The starting design was an antibody Fv directed at a DNA methyltransferase from the Terrabacteria group, possibly a single domain of that protein.

Target sequence: MDRALAARMLEVVQDIPPGRVATYGDVAARAGSASPRFAGWVLAHLSDETTPWHRVIRADGRLVAALREEQSRRLRTEGVPVDDGRVDLAHYRLRE

Starting design: VH: QVQLQQSGADLVRPGASVKLSCTASGFTISRYIMHWVKQRPEQGLEWIGRINGQDGSIKYAPKFQDKATLTADTSSNTAYLQLSSLTSEDTAVYYCGRQHLGLSWGQGTTLTVSS VL: DIVMTQSQKLMSTSVGDRVSITCKASQIVGLHLAWYQQKPGQSPKPLIYLASVRHTGVPDRFTGSGSGTDFTLTINNVQSDDLADYFCLQYKNGPLTFGAGTKLELK

Predicted starting complex, target first:
Amino acid sequence: MDRALAARMLEVVQDIPPGRVATYGDVAARAGSASPRFAGWVLAHLSDETTPWHRVIRADGRLVAALREEQSRRLRTEGVPVDDGRVDLAHYRLRE
Amino acid sequence: QVQLQQSGADLVRPGASVKLSCTASGFTISRYIMHWVKQRPEQGLEWIGRINGQDGSIKYAPKFQDKATLTADTSSNTAYLQLSSLTSEDTAVYYCGRQHLGLSWGQGTTLTVSS
Amino acid sequence: DIVMTQSQKLMSTSVGDRVSITCKASQIVGLHLAWYQQKPGQSPKPLIYLASVRHTGVPDRFTGSGSGTDFTLTINNVQSDDLADYFCLQYKNGPLTFGAGTKLELK
């Protein structure tokens, strides 16, 4: 496991502000990786209490099915609407 | 650069209260969990509690439940630790810390409780 | 509470030596383990996080290893500036808990 890359991905995620979302691809790209799949693994296995994993979603705007209820709750608390398991990326995606 | 600037050393009488401050620069405390830690030479480092800047939730170690009050002021980007009913056991260095892949620490505040 | 144990309180060494400082957790903390250096009158300086990732500016003679419950900080080619207290922190779960420290001194 590339722990340095994992650490950079966790840093990218930690810096996503409330009210915004990023895709797994966004997290990977900002960390210098082409692997959205590794970003997903990092969040699943290396998140701690402080990690705002709920702000990371699929490229199609959908939430992960297993996490949908909790992720929706956290996003809505931050002012991000979730409609039928989907976030409007055009409006809420983290910008450069 | 990320920095945590803590209030200066304080000398207080037993029974009083004190409010220690921790001002952040380079990040917004409302986006992180801020911790407070007590350090004494023979007792080492003790976690006091934390305040989650995102949702306002607070947790205390049981030992500090009736001693400490954590607050934060987003307009001044400052976290606070209030200690009440001070005794000589409260003489220590107090650190604030931002949790972001471990802790990054302020410079510490020395509190001396003396009769 | 997760108890962090550093079995050696004091280690004597010489400049140029290799030193290993251990830290054991009473429960699995995975990779959520950090190492700090502290000199008298100073705040802790971050060395390692995620058990093995060096903080920015930390020389590569400092290496961290381990996972789960057993962790090691290794200092290769010890310098006189490395004489300090070293302690671990688990940050998997609150309450955050710390090792009692290992003081490194010259022979």
């Amino acid at each position: 496991m590339d722990r340095a890359l994992a650490a950079r991905m966790l840093e990218v995620v930690q810096d996503i502000p409330p009210g915004r979302v990023a895709t797994y691809g966004d997290v990977a790209a900002r960390a210098g990786s082409a692997s959205p799949r590794f970003a997903g693994w990092v969040l699943a296995h290396l998140s701690d209490e402080t990690t705002p994993w709920h702000r990371v979603i699929r490229a199609d705007g959908r939430l992960v099915a297993a996490l949908r209820e909790e992720q929706s709750r956290r996003l809505r608390t931050e002012g991000v609407p979730v409609d039928d398991g989907r976030v409007d990326l055009a409006h809420y995606r983290l910008r450069e | 650069q990320v920095q945590l600037q803590q209030s200066g050393a304080d000398l207080v009488r037993p029974g009083a209260s004190v409010k220690l401050s921790c001002t952040a620069s380079g990040f917004t405390i409302s986006r992180y969990i801020m911790h407070w830690v007590k350090q004494r030479p023979e007792q080492g480092l003790e976690w006091i509690g934390r305040i989650n800047g995102q949702d306002g939730s607070i947790k205390y170690a049981p030992k500090f439940q009736d001693k400490a009050t954590l607050t934060a002021d987003t307009s001044s980007n400052t976290a606070y630790l209030q200690l009440s009913s001070l005794t000589s056991e409260d003489t220590a260095v107090y650190y604030c810390g931002r949790q972001h892949l471990g802790l990054s620490w302020g410079q510490g505040t020395t509190l001396t409780v003396s009769s | 509470d997760i108890v962090m144990t550093q079995s050696q309180k004091l280690m004597s060494t010489s400049v140029g030596d290799r030193v290993s400082i251990t830290c054991k957790a009473s429960q699995i903390v995975g990779l959520h383990l950090a190492w700090y250096q502290q000199k008298p009158g100073q705040s802790p300086k971050p060395l390692i996080y995620l058990a093995s990732v060096r903080h920015t500016g930390v020389p590569d003679r400092f290496t961290g290893s381990g996972s789960g419950t057993d962790f090691t900080l290794t200092i290769n080619n010890v310098q006189s500036d490395d004489l300090a207290d070293y302690f671990c922190l688990q940050y998997k779960n609150g309450p955050l808990t710390f090792g009692a420290g290992t003081k490194l001194e010259l022979k």

Residues are numbered sequentially along each chain, not by an antibody convention. All structures and binding effects described here came from computation rather than measurement.

The Fv lay across the target's N-terminal helix (Arg3 to Asp15) and the loop following Leu46. VL covered target Arg3, Ala7, Leu10 and Leu46, while VH CDR-H3 met the helix at Leu10, Glu11 and Gln14. CDR-H1 reached target Gln14, Pro17, Pro18, Glu49 and Thr50. In CDR-H2, VH Arg50 formed a salt bridge with target Glu49, and VH Gln54 hydrogen-bonded to target Arg55. Each mutant was built on, and compared with, the best design so far, termed the working design.

## Mutant 1

The model suggested that VH Ile33Gly with VL Leu31Phe left affinity much higher than before. In CDR-H1, Ile33 had packed against target Glu49 and Thr50, whereas glycine only grazed Thr50. In CDR-L1, Phe31 kept the contacts with target Arg3 and Leu46 and added Met1. VH Arg31 also gained a backbone hydrogen bond to target Gln14. Removing the isoleucine may have let the loop settle closer, but the two effects could not be separated. Both mutations entered the working design.

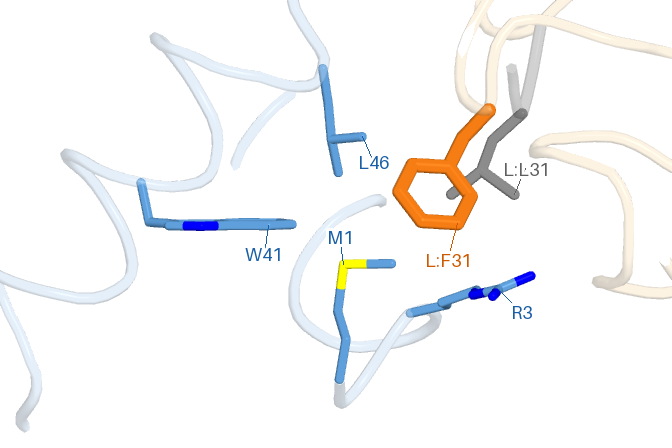
VL Leu31Phe near target Met1, Arg3 and Leu46, with the old side chain gray, the new one orange and target residues blue. Only one of the repeated predictions is pictured each time, with dashes for its possible hydrogen bonds; the text goes by what most predictions agree on, which may be fewer bonds.

## Mutant 2

VH Leu101Val with the reversion VL Phe31Leu was predicted to be favorable. In CDR-H3, Leu101 had come to rest on target Ala7, whereas the shorter valine packed on Leu10 and Glu11. Neighboring VH His100 gained a hydrogen bond to target Asp15, and VH Asn52 gained one to the Glu49 backbone. VL Leu31 gave up target Met1, so the aromatic ring was evidently not essential. Both mutations were kept, leaving the working design with VH Gly33 and Val101.

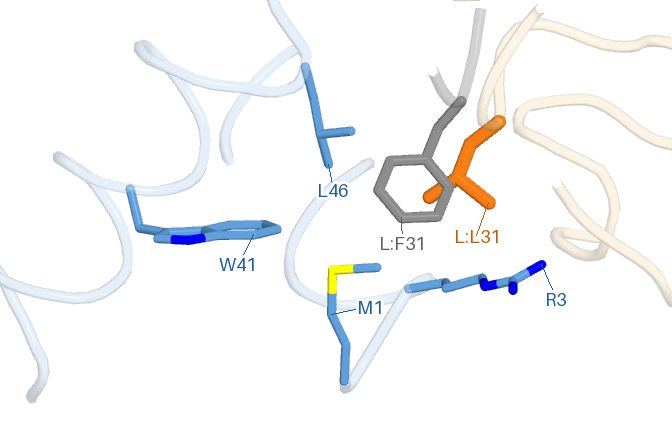
VL Phe31Leu beside target Met1, Arg3, Trp41 and Leu46.

## Mutant 3

The computed outcome of VH Arg50Tyr with VL Leu31Phe was a large loss of binding. Tyr50 hydrogen-bonded to target Glu49 and packed on Thr50, but could not replace the arginine's salt bridge. Phe31 again reached target Met1, while VH Val101 lost its helix contacts. Because Phe31 had been part of an earlier gain, the missing charge was the likelier cause. Neither mutation was kept.

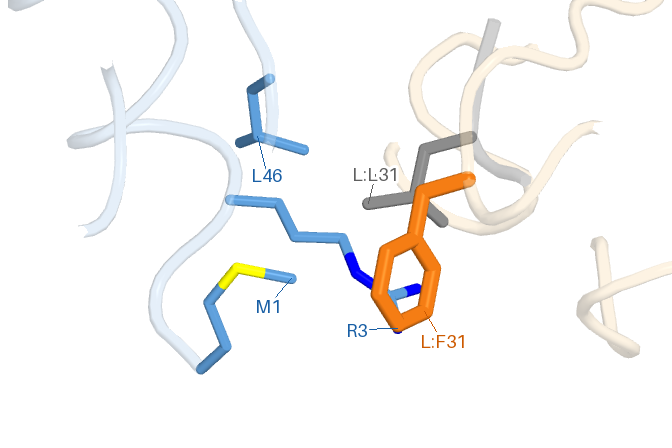
VL Leu31Phe with target Met1, Arg3 and Leu46.

## Mutant 4

VL Leu31Glu with VL Tyr49His was expected to weaken binding greatly. Glu31 formed a salt bridge with target Arg3 and packed on Met1 and Leu46. Framework residue Tyr49 had covered target Ala7 and hydrogen-bonded to Glu11, but the smaller histidine scarcely reached Ala7 and lost that bond. The new ion pair apparently did not offset the looser hold on the helix, and the mutant was discarded.

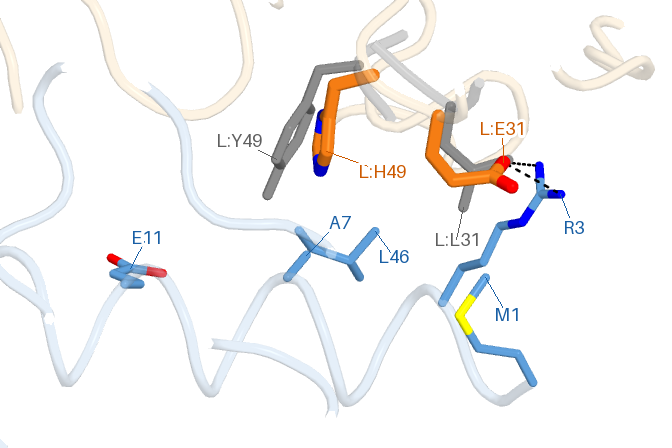
VL Leu31Glu and Tyr49His with target Met1, Arg3, Ala7, Glu11 and Leu46.

## Mutant 5

Modelling indicated that VH Tyr32Lys with VH Asn52Leu left affinity far lower. In CDR-H1, Tyr32 had packed on target Gln14 and hydrogen-bonded to Asp15; lysine instead bonded to the Gln14 backbone and formed a salt bridge with Asp15. In CDR-H2, Leu52 still touched target Thr50, but its nonpolar side chain could not make asparagine's hydrogen bond to the Glu49 backbone. Losing either the ring or the amide may have been costly. The working design was unchanged.

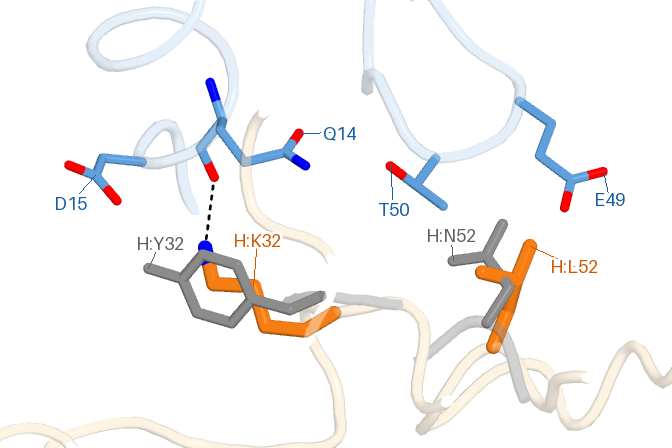
VH Tyr32Lys and Asn52Leu with target Gln14, Asp15, Glu49 and Thr50.

## Mutant 6

VH Asn52Thr with VH Val101Leu was predicted to be strongly unfavorable. Threonine, although polar, made no stable contact where asparagine had held target Glu49 and Thr50, perhaps for lack of reach. Leu101 packed on target Ala7 and Leu10 rather than Leu10 and Glu11. The hydrogen bonds from VH His100 to target Asp15 and from VL Tyr49 to target Glu11 disappeared. Neither mutation was retained.

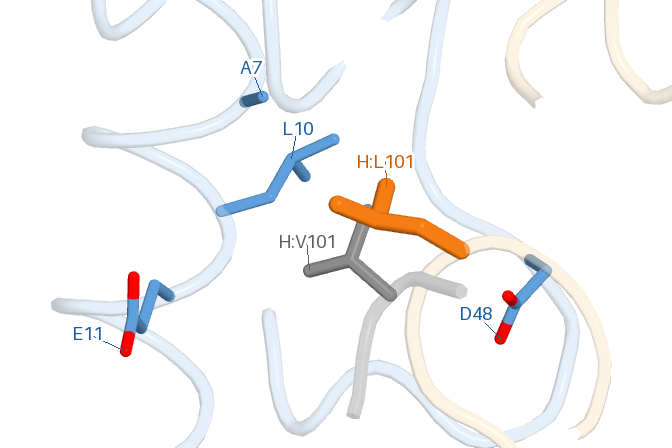
VH Val101Leu among target Ala7, Leu10, Glu11 and Asp48.

## Mutant 7

The modelled result of VH Lys59Arg with VL Ser52Thr was a loss of binding. In CDR-H2, Arg59 preserved the salt bridge to target Glu49 but not the lysine's packing against it. In CDR-L2, Thr52 touched target Arg3 without the serine's hydrogen bond. Each conservative mutation thus gave up an interaction, which may explain the decline. Both were dropped.

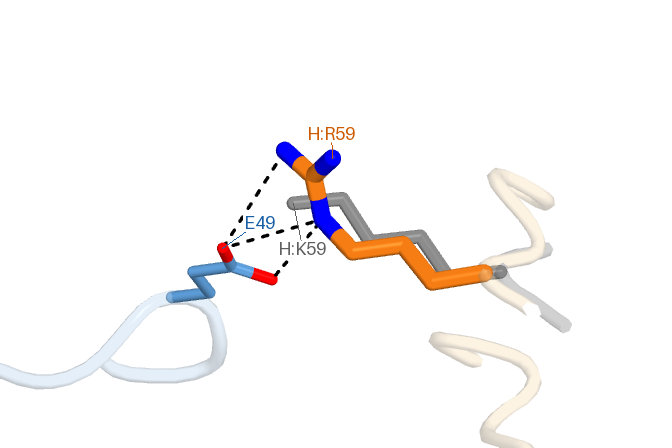
VH Lys59Arg opposite target Glu49.

## Mutant 8

VH Gln54Arg with VH Val101Leu was expected to reduce binding sharply. Gln54 had packed on target Pro52 and hydrogen-bonded to Arg55. Arginine did neither and brought its positive charge close to target Arg74, a probable source of repulsion. Leu101 again shifted toward target Ala7, and the bond from VH His100 to target Asp15 was again lost. The mutant was not carried forward.

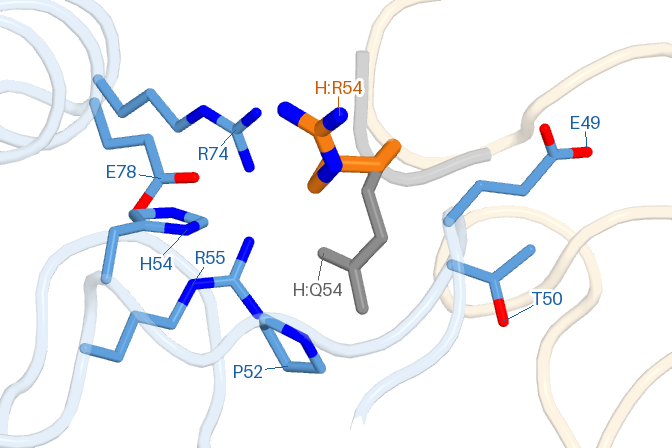
VH Gln54Arg near target Pro52, Arg55 and Arg74.

## Mutant 9

The model suggested that VL Leu31Asp with VL His32Tyr lowered affinity. Asp31 traded packing on target Arg3 and Leu46 for a salt bridge to Arg3. Next to it in CDR-L1, His32 had engaged only target Leu46, whereas tyrosine hydrogen-bonded to the backbone of His45, Leu46 and Ser47 and packed as far as Asp48. These local gains may have been outweighed by the loss of leucine's packing and of VH hydrogen bonds to target Glu49 and Asp15. Neither mutation was adopted.

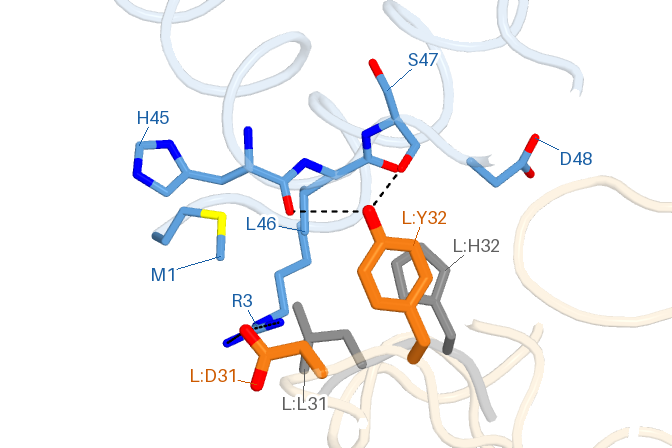
VL His32Tyr and Leu31Asp with target Arg3, His45, Leu46, Ser47 and Asp48.

## Mutant 10

VH Gln54Leu with VH His100Tyr was predicted to favor binding. Leu54 gave up the hydrogen bond to target Arg55 but packed on Thr50 as well as Pro52, surfaces that plausibly suit an uncharged, nonpolar side chain. Tyr100 reproduced the histidine's packing on target Glu11, Gln14 and Asp15 and its hydrogen bond to Asp15, possibly with better coverage from the larger ring. Their separate contributions were unknown, and both joined the working design.

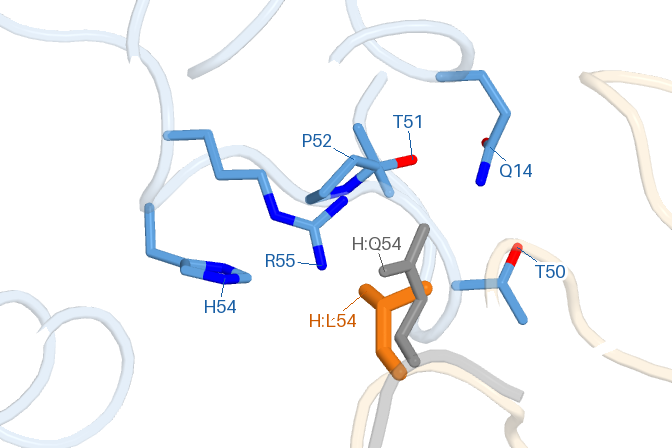
VH Gln54Leu beside target Thr50, Pro52 and Arg55.

## Mutant 11

The computed outcome of VH Arg31Val with VH Gly33Asp was a marked loss of binding. In CDR-H1, Val31 kept target Pro17 but lost Pro18 and the backbone hydrogen bond to Gln14. Asp33 packed on target Thr50, while VH Asn52 and Leu54 lost contact with that residue and Asn52 lost its bond to target Glu49. A side chain at VH position 33 may have crowded this acidic loop, with the negative charge adding to the cost. Both mutations were discarded.

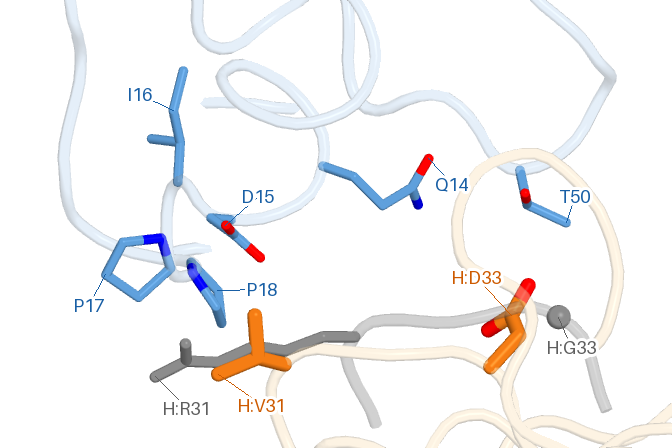
VH Arg31Val and Gly33Asp with target Gln14, Pro17, Pro18 and Thr50.

## Mutant 12

VH Gln99Thr with VL Leu31Val was expected to weaken binding substantially. In CDR-H3, Gln99 had hydrogen-bonded to target Asp48, but threonine merely brushed Thr50. Val31 retained only Arg3 from the target Met1, Arg3 and Leu46 patch that leucine now covered. Both side chains appeared too short to keep their partners, and VH Tyr100 also lost target Asp15. The working design stood.

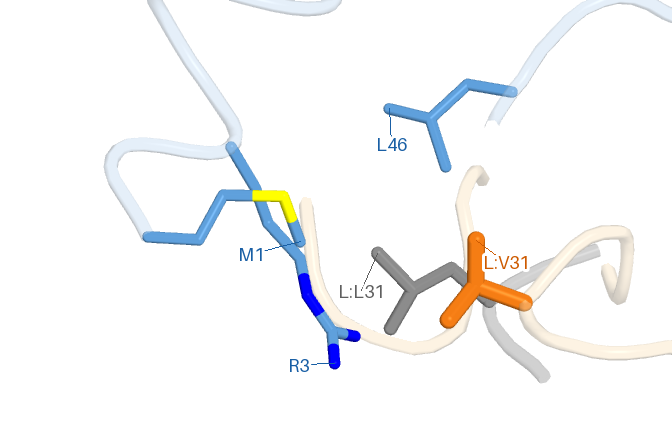
VL Leu31Val facing target Met1, Arg3 and Leu46.

## Mutant 13

Modelling indicated that VL Tyr49Leu with VL Ser52Ile left affinity lower. Leu49 hardly touched target Ala7 and could not hydrogen-bond to Glu11. Ile52 packed on target Arg3 in place of the serine's hydrogen bond. Removing both hydroxyl groups probably left these charged helix residues less well satisfied. Neither mutation was kept.

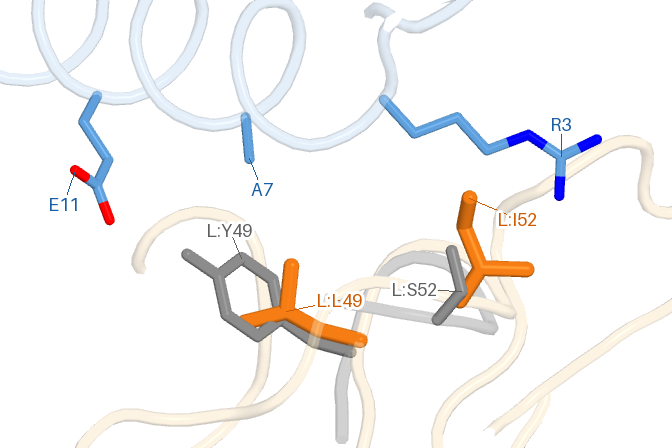
VL Tyr49Leu and Ser52Ile along target Arg3, Ala7 and Glu11.

## Mutant 14

VH Gln99Tyr with VL Leu31Asp was predicted to be highly unfavorable. Tyr99 kept the hydrogen bond to target Asp48 and added packing there, but adjacent VH Tyr100 lost target Asp15, hinting that CDR-H3 had shifted. Asp31 again exchanged leucine's packing for a salt bridge with target Arg3. Either change could have been responsible, and both were dropped.

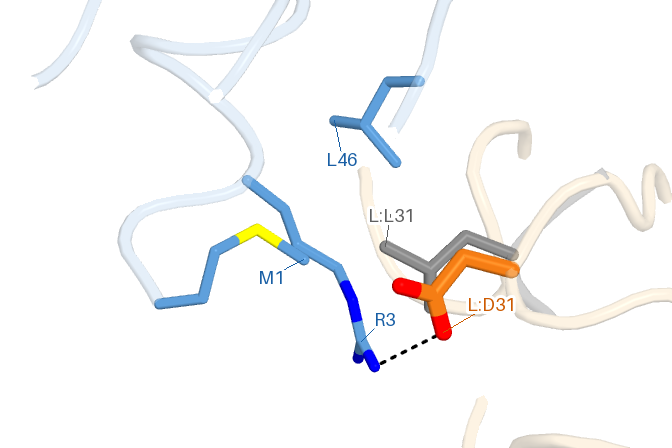
VL Leu31Asp near target Met1, Arg3 and Leu46.

## Mutant 15

The modelled result of VL Leu31Ile with VL Leu50Lys was a severe loss of binding. The leucines had covered target Met1, Arg3 and Leu46 and, from CDR-L2, target Ala7. The mutant could not be placed reliably on the target, so no contacts explained the result. A lysine beside nonpolar Ala7 and positively charged Arg3 was one possible cause. The mutant was set aside.

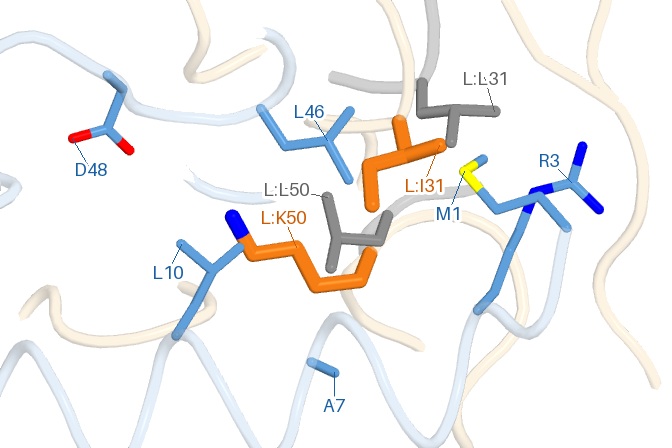
VL Leu31Ile and Leu50Lys with target Met1, Arg3, Ala7 and Leu46.

## Mutant 16

VL Tyr49Lys with VL Ser52Asp was expected to leave binding essentially unchanged. Lys49 replaced the hydrogen bond to target Glu11 with a salt bridge but lost the packing on Ala7. Asp52 likewise replaced a hydrogen bond with a salt bridge, to target Arg3, and packed against that residue. Complementary charges seemed to substitute for the hydroxyl groups without improving on them, so the working design was retained.

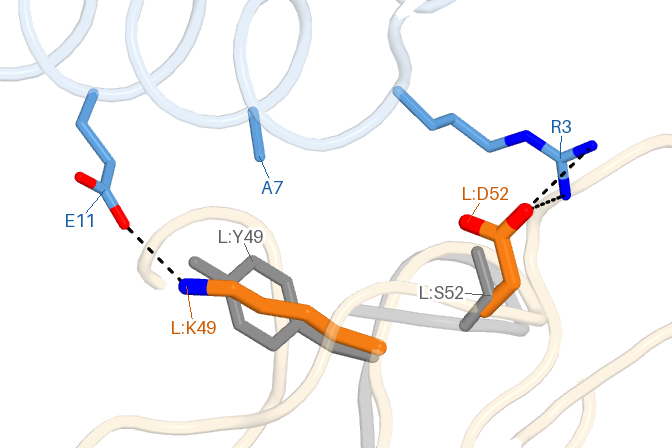
VL Tyr49Lys and Ser52Asp with target Arg3, Ala7 and Glu11.

## Final design and target preferences

The best design was mutant 10, which differed from the start by VH Ile33Gly, Gln54Leu, His100Tyr and Leu101Val. Its interface was modelled with confidence, and its predicted binding was far better than that of the starting design.

Final design: VH: QVQLQQSGADLVRPGASVKLSCTASGFTISRYGMHWVKQRPEQGLEWIGRINGLDGSIKYAPKFQDKATLTADTSSNTAYLQLSSLTSEDTAVYYCGRQYVGLSWGQGTTLTVSS VL: DIVMTQSQKLMSTSVGDRVSITCKASQIVGLHLAWYQQKPGQSPKPLIYLASVRHTGVPDRFTGSGSGTDFTLTINNVQSDDLADYFCLQYKNGPLTFGAGTKLELK

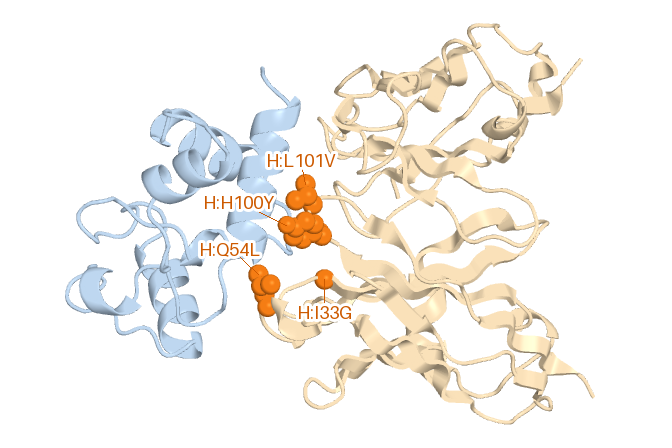
The final complex, with the target pale blue, the binder pale orange and side chains that differ from the start as orange spheres.

Because mutations came in pairs, preferences at single positions remained inferences. At the target's acidic loop, the predictions favored positive charges at VH Arg50 and Lys59 for Glu49, and amides at VH Asn52 and Gln99 for the Glu49 backbone and Asp48. They also favored glycine at VH position 33 and nonpolar VH Leu54 against target Thr50 and Pro52.

Along the target helix, they favored aromatic VH Tyr32 and Tyr100 near Gln14 and Asp15, compact VH Val101 on Leu10 and Glu11, and long VH Arg31 reaching Pro17 and Pro18. The preferred VL surface combined Leu31 and His32 at target Leu46, Leu50 on target Ala7, and polar partners for target Glu11 and Arg3, either Tyr49 and Ser52 or the charged pair Lys49 and Asp52.

The predictions argued against removing those polar partners, placing a positive charge at VH position 54, or putting acidic or β-branched residues at VL position 31. They generally disfavored new salt bridges or added bulk that came at the expense of existing packing and hydrogen bonds.